# Reading a minibinder's interface with a C-type lectin domain protein

The target is a C-type lectin domain-containing protein from Pancrustacea, and the sequence used here may be just one domain of it. Its binding site combines loops, helices and strands, with positively charged side chains lying among aromatic and aliphatic ones.

Target sequence: MITFVLLIALVTLSSAQFQPQPSGRILESPNPALCAQRSIHRRFNGKGYYFSWADPRTTGQEVDWLSGRNFCRQRCMDLVSLETSAENEFIKSHIVQNNIKYIWTSGRLCDFKGCDRPDLQPLHINGWFWTAELQKLAPTNDRSQNDWSESGGIGKPQPDNREALQGGAPENCLAILNQFYNDGVNWHDVACHHKKPWVCEDNESLLKYVRFTNPNIRI

Starting design, a helical minibinder of 64 residues: MKITEKEFKKEVKKYPKELDELEDDDDKLSDEKKEKINDVLWEFEQILGVSPEEVLEKVKELRK

Predicted complex (target, then binder):
């Protein structure tokens, strides 16, 4: 009886919850063991995907944007990029099916040094990019090429930088919100410090880096 | 955005404090310093096409 109970307790302890850290630096290097042992909950078009709600170690947790990115990067993944309609619909279907309110993506408005490039101007139109893929999003006003919601917290087409206009932080991160404003399952700009569940996808650059620097680890 | 070794060294010279602090432990850095370091790493990664792990490796090599 006691020995059997101890075995059960040891099994439950081995699945202990991930402990999110406060926002840190983007210098979180891939961890070769975590890359090799990363959980893949779904595959789509040859890439593996991690849903934070589908892993007992992370389910129910919400993190800020950078913490989500670093979690993914440690595992040779990055936050999901929604580069095609097919991938966008694939991710949205899992959000709806699992009743997830919102998720972090890799989308970000250029808000760091070097954003003065002419091709990014004006930033609110041309300055959004998928950080995982180093790829600009289509201009925010070209609604045929993106999935920005037509509405939001104050009824305006997204992105609207609403929190900053109300005296808060700039809305420099891209989330998918699921009917949060009764406005569909679409892209919204949100302040990066807010906490959300997250989705990772395999990052080929990180996988190649870890394979090269760790040739004896099967990834 | 791929850059030459000459261009990389030029960019490194712009941020001596931030890049000197790359190897410091996070618990020894204020939030303000972390944000400044992140700003520089964002530029290298997203504008200059040099990943954070590459920046760390190249800066270490330049110090030694």
């Amino acid at each position: 009886m006691i020995t059997f109970v101890l075995l059960i307790a040891l099994v439950t302890l081995s699945s202990a919850q991930f402990q999110p850290q406060p926002s840190g630096r983007i210098l979180e290097s891939p961890n070769p063991a975590l890359c090799a042992q990363r959980s893949i909950h779904r595959r789509f078009n040859g890439k593996g995907y991690y849903f934070s709600w589908a892993d007992p170690r992370t389910t129910g947790q919400e993190v800020d944007w950078l913490s989500g990115r670093n979690f993914c990067r440690q595992r040779c993944m990055d936050l999901v990029s929604l580069e095609t309609s097919a991938e966008n619909e694939f991710i949205k279907s899992h959000i709806v099916q699992n009743n997830i309110k919102y998720i972090w993506t890799s989308g970000r408005l250029c808000d760091f040094k070097g954003c003065d490039r002419p091709d990014l101007q004006p930033l609110h139109i041309n300055g959004w990019f998928w950080t995982a893929e180093l790829q600009k999003l289509a201009p925010t006003n070209d609604r045929s090429q993106n999935d920005w919601s037509e509405s939001g917290g104050i009824g305006k087409p997204q992105p609207d930088n609403r929190e900053a206009l109300q005296g808060g932080a700039p809305e420099n991160c891209l989330a998918i919100l699921n009917q949060f404003y009764n406005d569909g399952v679409n892209w919204h700009d949100v302040a990066c410090h807010h906490k959300k569940p997250w989705v990772c996808e395999d990052n080929e650059s990180l996988l190649k880096y870890v394979r090269f620097t760790n040739p004896n680890i099967r990834i | 955005m791929k850059i030459t070794e000459k261009e990389f060294k030029k960019e490194v010279k712009k941020y001596p404090k931030e890049l000197d602090e790359l190897e410091d432990d996070d618990d020894k850095l204020s939030d303000e310093k972390k944000e400044k370091i992140n700003d520089v790493l964002w530029e290298f990664e997203q504008i200059l096409g040099v990943s954070p792990e590459e920046v760390l490796e190249k800066v270490k090599e330049l110090r030694k």

Every structure and binding outcome below comes from a predictive model, with nothing measured. Each mutant is made from the running best, initially the starting design, and compared with it.

## Asp25Tyr and Trp42Val

Binder Asp25 has no lasting target contact, while Trp42, in helix 3, nestles against target Trp65, Arg69, Arg108, Phe112 and Thr131. What happens when they become tyrosine and valine, respectively?

Predicted affinity falls, and the model cannot place the binder reliably. Valine probably leaves empty much of the space that the indole ring fills, although the paired replacements prevent a firm assignment of blame.

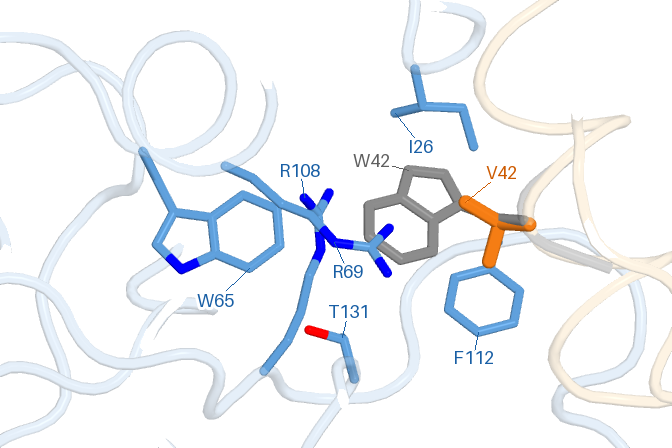
Trp42Val is laid onto the earlier pose, with the old side chain gray, the new one orange, and target residues including Trp65, Arg108 and Phe112 blue. In every panel, a dashed line is a polar contact in that particular model; the text counts only contacts that most of the models share.

## Leu22Phe and Leu56Ser

Neither Leu22 in binder helix 2 nor Leu56 in helix 4 consistently meets the target. Does it matter if the first becomes phenylalanine and the second serine?

The modelled interface is about as good as before, and the starting design stays. Phe22 reaches target Ile26 while Ser56 remains unengaged, so an added contact need not bring a net gain.

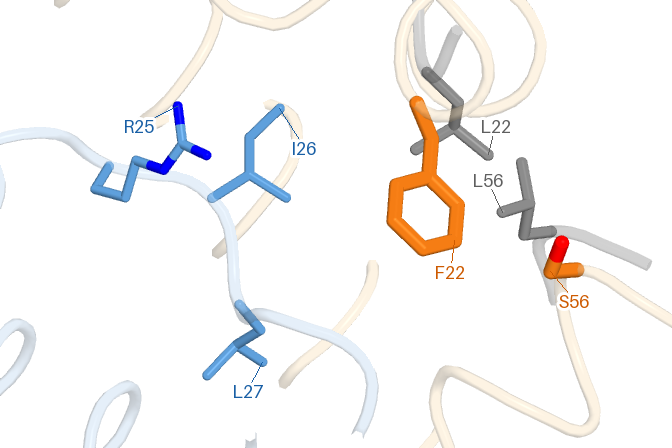
Leu22Phe and Leu56Ser appear with target Arg25, Ile26 and Leu27.

## Lys34Gln

Lys34, in binder helix 3, only grazes target Arg25. What comes of putting neutral glutamine near that positive charge?

Predicted affinity holds roughly level, and the replacement is not kept. Gln34 rests against target Ile26 and binder Glu35 meets target Arg25, but these contacts apparently add little overall.

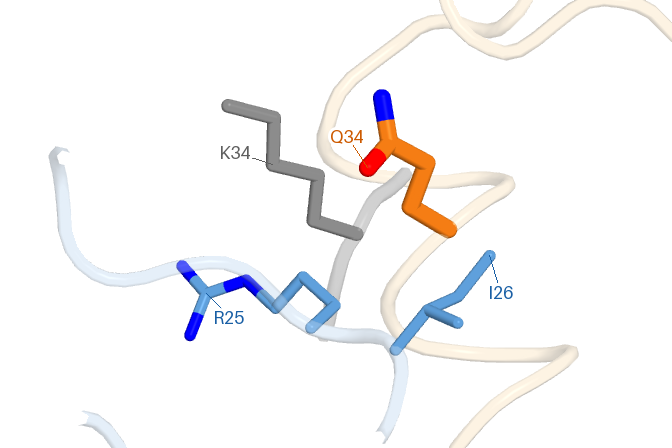
Lys34Gln is shown beside target Arg25 and Ile26.

## Glu53Leu

Glu53, in binder helix 4, forms a salt bridge with target Arg73 and lies against target Tyr209. How does hydrophobic leucine fare here?

The mutant is less likely to bind, by the model, and has no dependable docking position. Leucine could suit a tyrosine ring, but it cannot pair with arginine's charge, which is the likely cost.

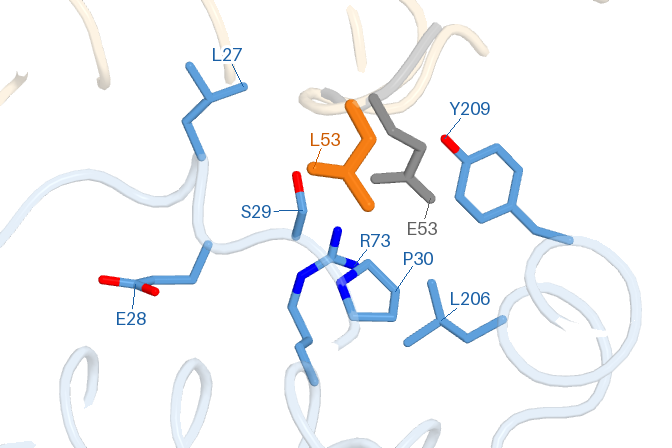
Glu53Leu is overlaid on the earlier pose near target Pro30, Arg73 and Tyr209.

## Glu45Asp

From binder helix 3, Glu45 makes salt bridges to target Arg69 and Arg73. What does aspartate, with the same charge on a shorter side chain, do?

The modelled interface deteriorates, leaving the binder's placement uncertain. Reach seems to matter as well as charge, since losing a methylene group may hold the carboxylate too far from the arginines.

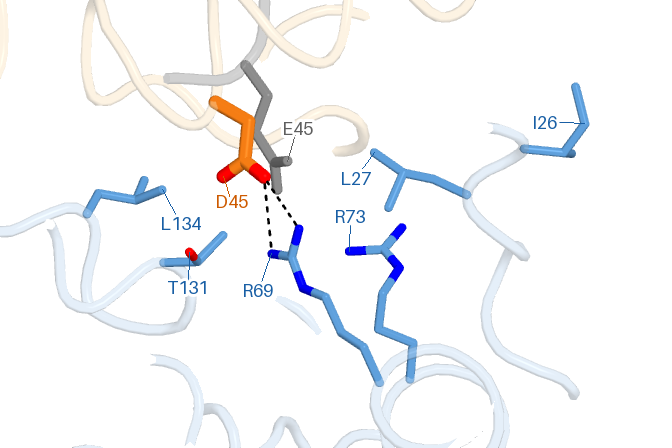
Glu45Asp is drawn with target Arg69, Arg73 and Leu134.

## Glu53Met

Methionine is longer and more flexible than leucine. How does it perform in place of binder Glu53, against target Arg73 and Tyr209?

Predicted affinity drops, and no trustworthy arrangement emerges. Both hydrophobic replacements remove the carboxylate, which suggests that flexibility cannot make up for the salt bridge.

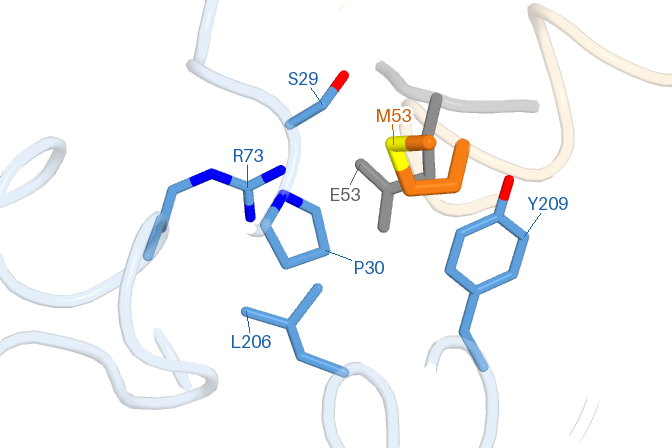
Glu53Met appears among target Pro30, Arg73, Leu206 and Tyr209.

## Asn38Asp and Pro52Thr

Asn38 in binder helix 3 touches target Ile26, and Pro52 in helix 4 touches target Leu27. What follows when they become aspartate and threonine?

The mutant is far less likely to bind, by the model, which finds no convincing fit. A charge beside hydrophobic Ile26 could be costly, and losing proline could alter the start of helix 4, but the two effects cannot be separated.

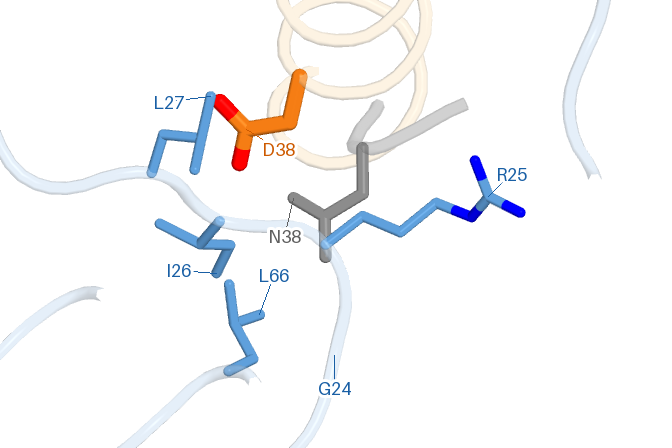
Asn38Asp is shown near target Arg25, Ile26 and Leu27.

## Val40Gln

Val40, in binder helix 3, leans on target Lys113. How does a longer, polar glutamine compare?

Predicted affinity falls steeply, and the binder's position becomes unclear. That modest contact hardly explains so large a loss. Valine may also support the binder's own hydrophobic packing.

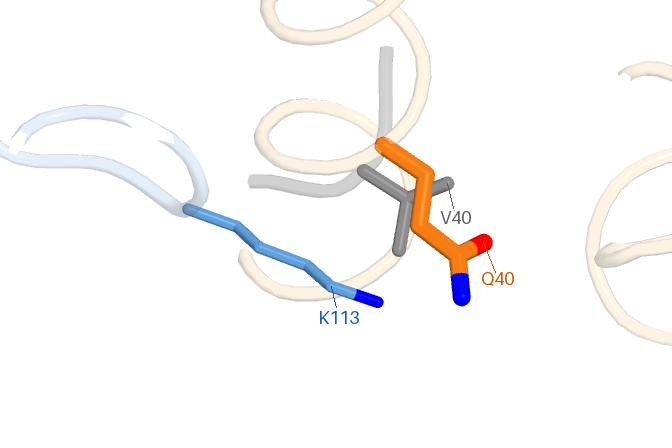
Val40Gln is drawn beside target Lys113.

## Glu43Tyr

Glu43, also in binder helix 3, lies against target Lys113 and Gly114. What is the effect of trading its acid for tyrosine's ring?

The modelled interface improves, and this mutant becomes the running best. Tyr43 meets the same residues, so the gain probably lies in the quality of the fit. A flat ring can cover both lysine's hydrocarbon stem and the backbone exposed at glycine.

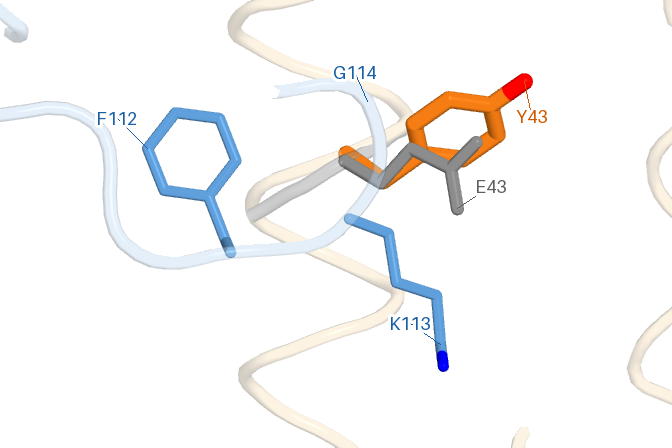
Glu43Tyr appears with target Phe112, Lys113 and Gly114.

## Glu53Ser

In the running best, binder Glu53 pairs with target Arg73 and touches target Pro30 and Tyr209. What does small, polar serine make of these neighbours?

Predicted affinity falls, so glutamate stays. Ser53 still touches Tyr209 and hydrogen-bonds to target Ser29, while binder Pro52 gains contact with target Leu27 and Arg73. As with leucine and methionine, the missing salt bridge is the likeliest cause.

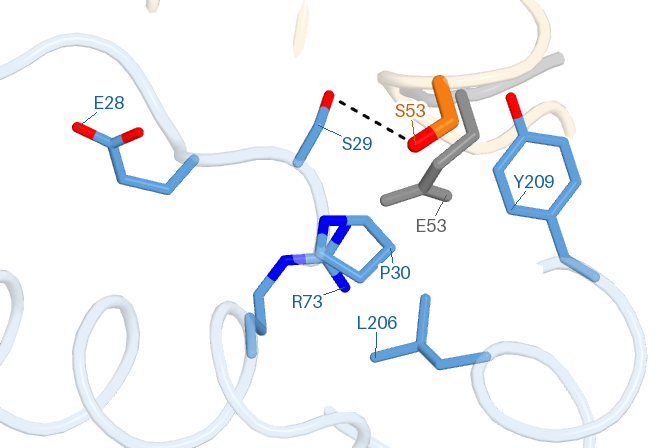
Glu53Ser is shown with target Ser29, Pro30, Arg73 and Tyr209.

## Glu57Val

Glu57, a turn further along binder helix 4, hydrogen-bonds to target Tyr209. What happens with valine, whose side chain is nonpolar?

The mutant is more likely to bind, by the model, and Val57 joins Tyr43 in the running best. Valine sits against Tyr209, suggesting that nonpolar contact is worth more here than a hydrogen bond competing with water.

Contacts also shift elsewhere and may contribute. Binder Glu35 gains a hydrogen bond to the target's Arg25 backbone and contact with Ile26, while binder Asn38 trades its hydrogen bond to that backbone for packing against Arg25. Binder Ile37 leaves target Ile26, and binder Asp26 is no longer near the like charge of target Glu28.

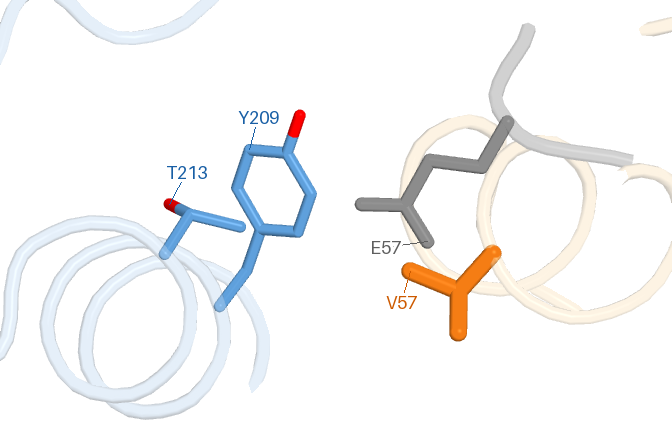
Glu57Val is drawn near target Tyr209 and Thr213.

## Tyr43Val and Ile47Met

Binder Tyr43 covers target Lys113 and Gly114, while binder Ile47 touches target Phe112 and Gly114 and makes a backbone hydrogen bond to Arg117. How does this loop receive valine at 43 and methionine at 47?

The modelled interface deteriorates sharply, with no reliable binding geometry, and neither replacement is kept. Losing the ring plausibly uncovers the loop, but methionine may also fit poorly where branched isoleucine sits.

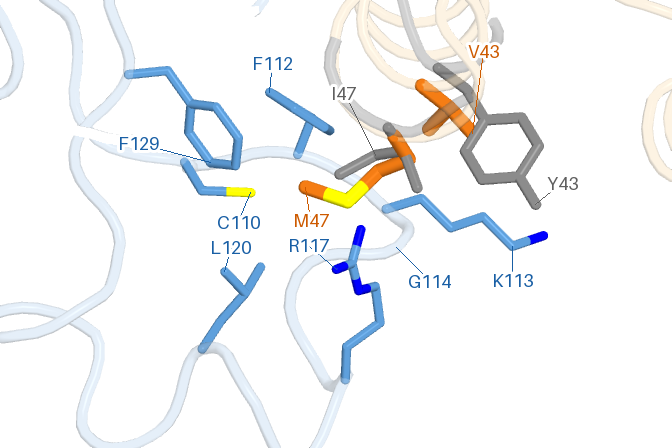
Tyr43Val and Ile47Met appear with target Phe112, Lys113, Gly114 and Arg117.

## Asp39Asn

Asp39, in binder helix 3, now forms salt bridges with target Arg25 and Lys113. What changes with asparagine, similar in shape but neutral?

Predicted affinity declines, and aspartate is retained. Asn39 touches target Phe112 instead, binder Glu35 loses its hold on target Arg25 and Ile26, and binder Asn38 stops resting against Arg25. The negative charge may help to position the helix between the two loops.

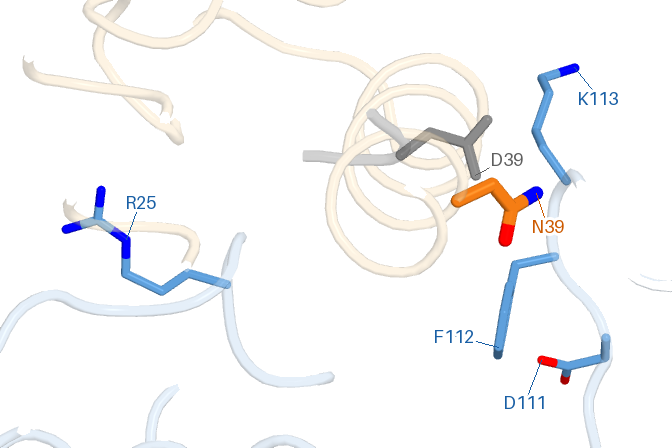
Asp39Asn is shown among target Arg25, Phe112 and Lys113.

## Asp26Tyr and Asp27Pro

Asp26 and Asp27, in binder helix 2, have no persistent target partners. Do tyrosine at 26 and proline at 27 make a difference?

Predicted affinity rises, and both enter the running best. Tyr26 only brushes target Ile26 and Leu27, and Pro27 has no regular contact. Binder Asp31 now meets target Ile26, while binder Asp39 loses its salt bridge to target Lys113.

These contacts do not readily explain the gain. A change in local backbone shape or charge might, but neither replacement can be credited alone.

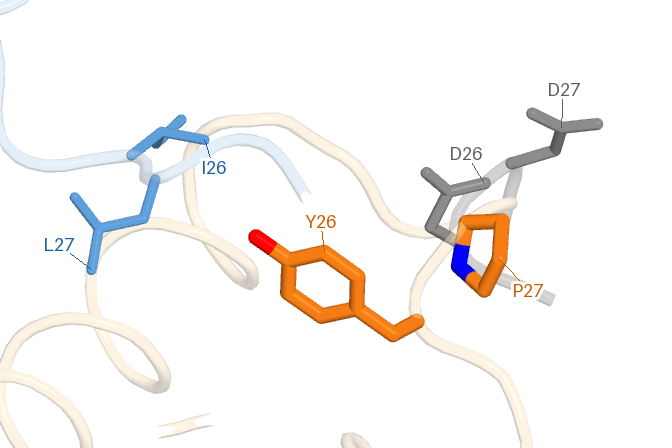
Asp26Tyr and Asp27Pro are drawn with target Ile26 and Leu27.

## Asp39Phe

Binder Asp39 now makes only glancing contact with target Arg25 and Lys113. What does a large phenylalanine ring do in its place?

The mutant is much less likely to bind, by the model, and cannot be placed with any certainty, so Asp39 stays. Both replacements tried here remove a negative charge between basic residues, which may matter even without close salt bridges. The ring may add crowding too.

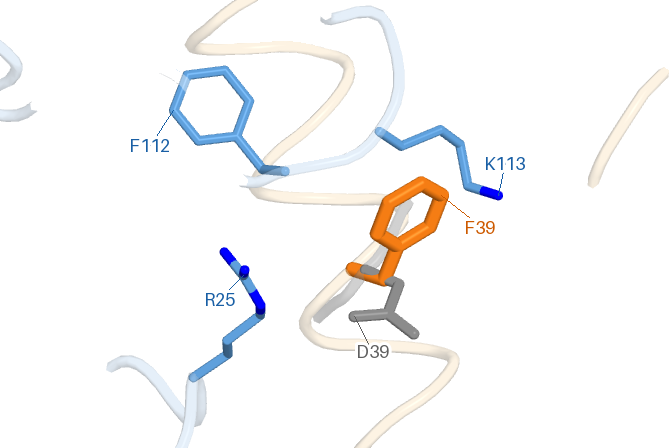
Asp39Phe is superimposed on the earlier pose beside target Arg25, Phe112 and Lys113.

## Asp31Glu

Asp31, early in binder helix 3, rests on target Ile26. Does lengthening it to glutamate matter?

Predicted affinity is essentially unchanged, and the running best keeps Asp31. Glu31 only skims Ile26, which suggests that close contact here contributes little.

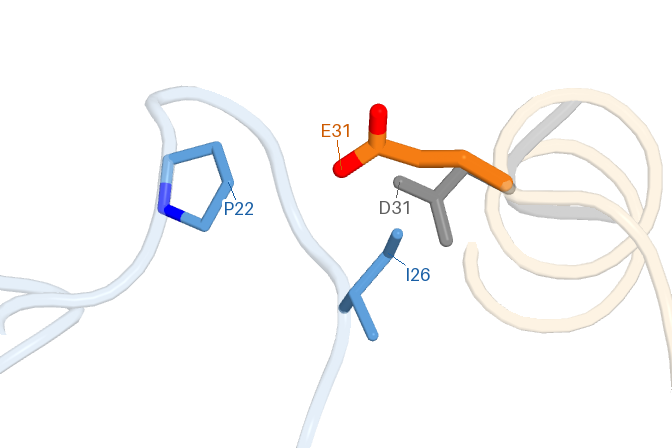
Asp31Glu appears near target Pro22 and Ile26.

## The design with Asp26Tyr, Asp27Pro, Glu43Tyr and Glu57Val

The overall best carries these four replacements. By the model, it is far more likely to bind than the starting design, and its interface is predicted with confidence.

Final sequence: MKITEKEFKKEVKKYPKELDELEDDYPKLSDEKKEKINDVLWYFEQILGVSPEEVLVKVKELRK

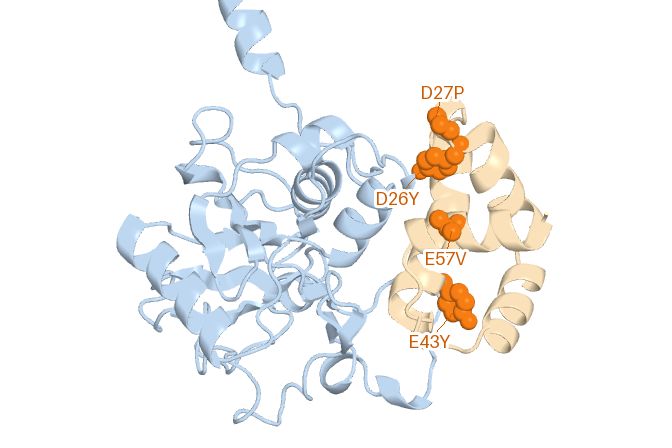
The whole final complex shows the target in pale blue and the binder in pale orange, with side chains that differ from the start as orange spheres.

## What this target wants from a binder

The predictions favor large hydrophobic side chains along binder helix 3. Trp42 lies among target Arg25, Leu27, Trp65, Arg108 and Phe112, while Tyr43 and Ile47 cover the target loop from Phe112 to Gly114. Of these, only the tyrosine's benefit is isolated by a single replacement. On helix 4, nonpolar Val57 is preferred to glutamate against target Tyr209.

They also favor acids facing the target's basic residues: binder Glu45 with the length to reach target Arg69, binder Glu53 paired with target Arg73, and compact binder Asp39 near target Arg25 and Lys113. Binder Tyr26 and Pro27 are favored as a pair at the edge of the interface.

By the model, the binder changes to avoid are removing the charge at 39 or 53, shortening Glu45 and putting glutamine at 40. The paired mutants also advise caution about shrinking the rings at 42 and 43, or changing Asn38 and Pro52 together.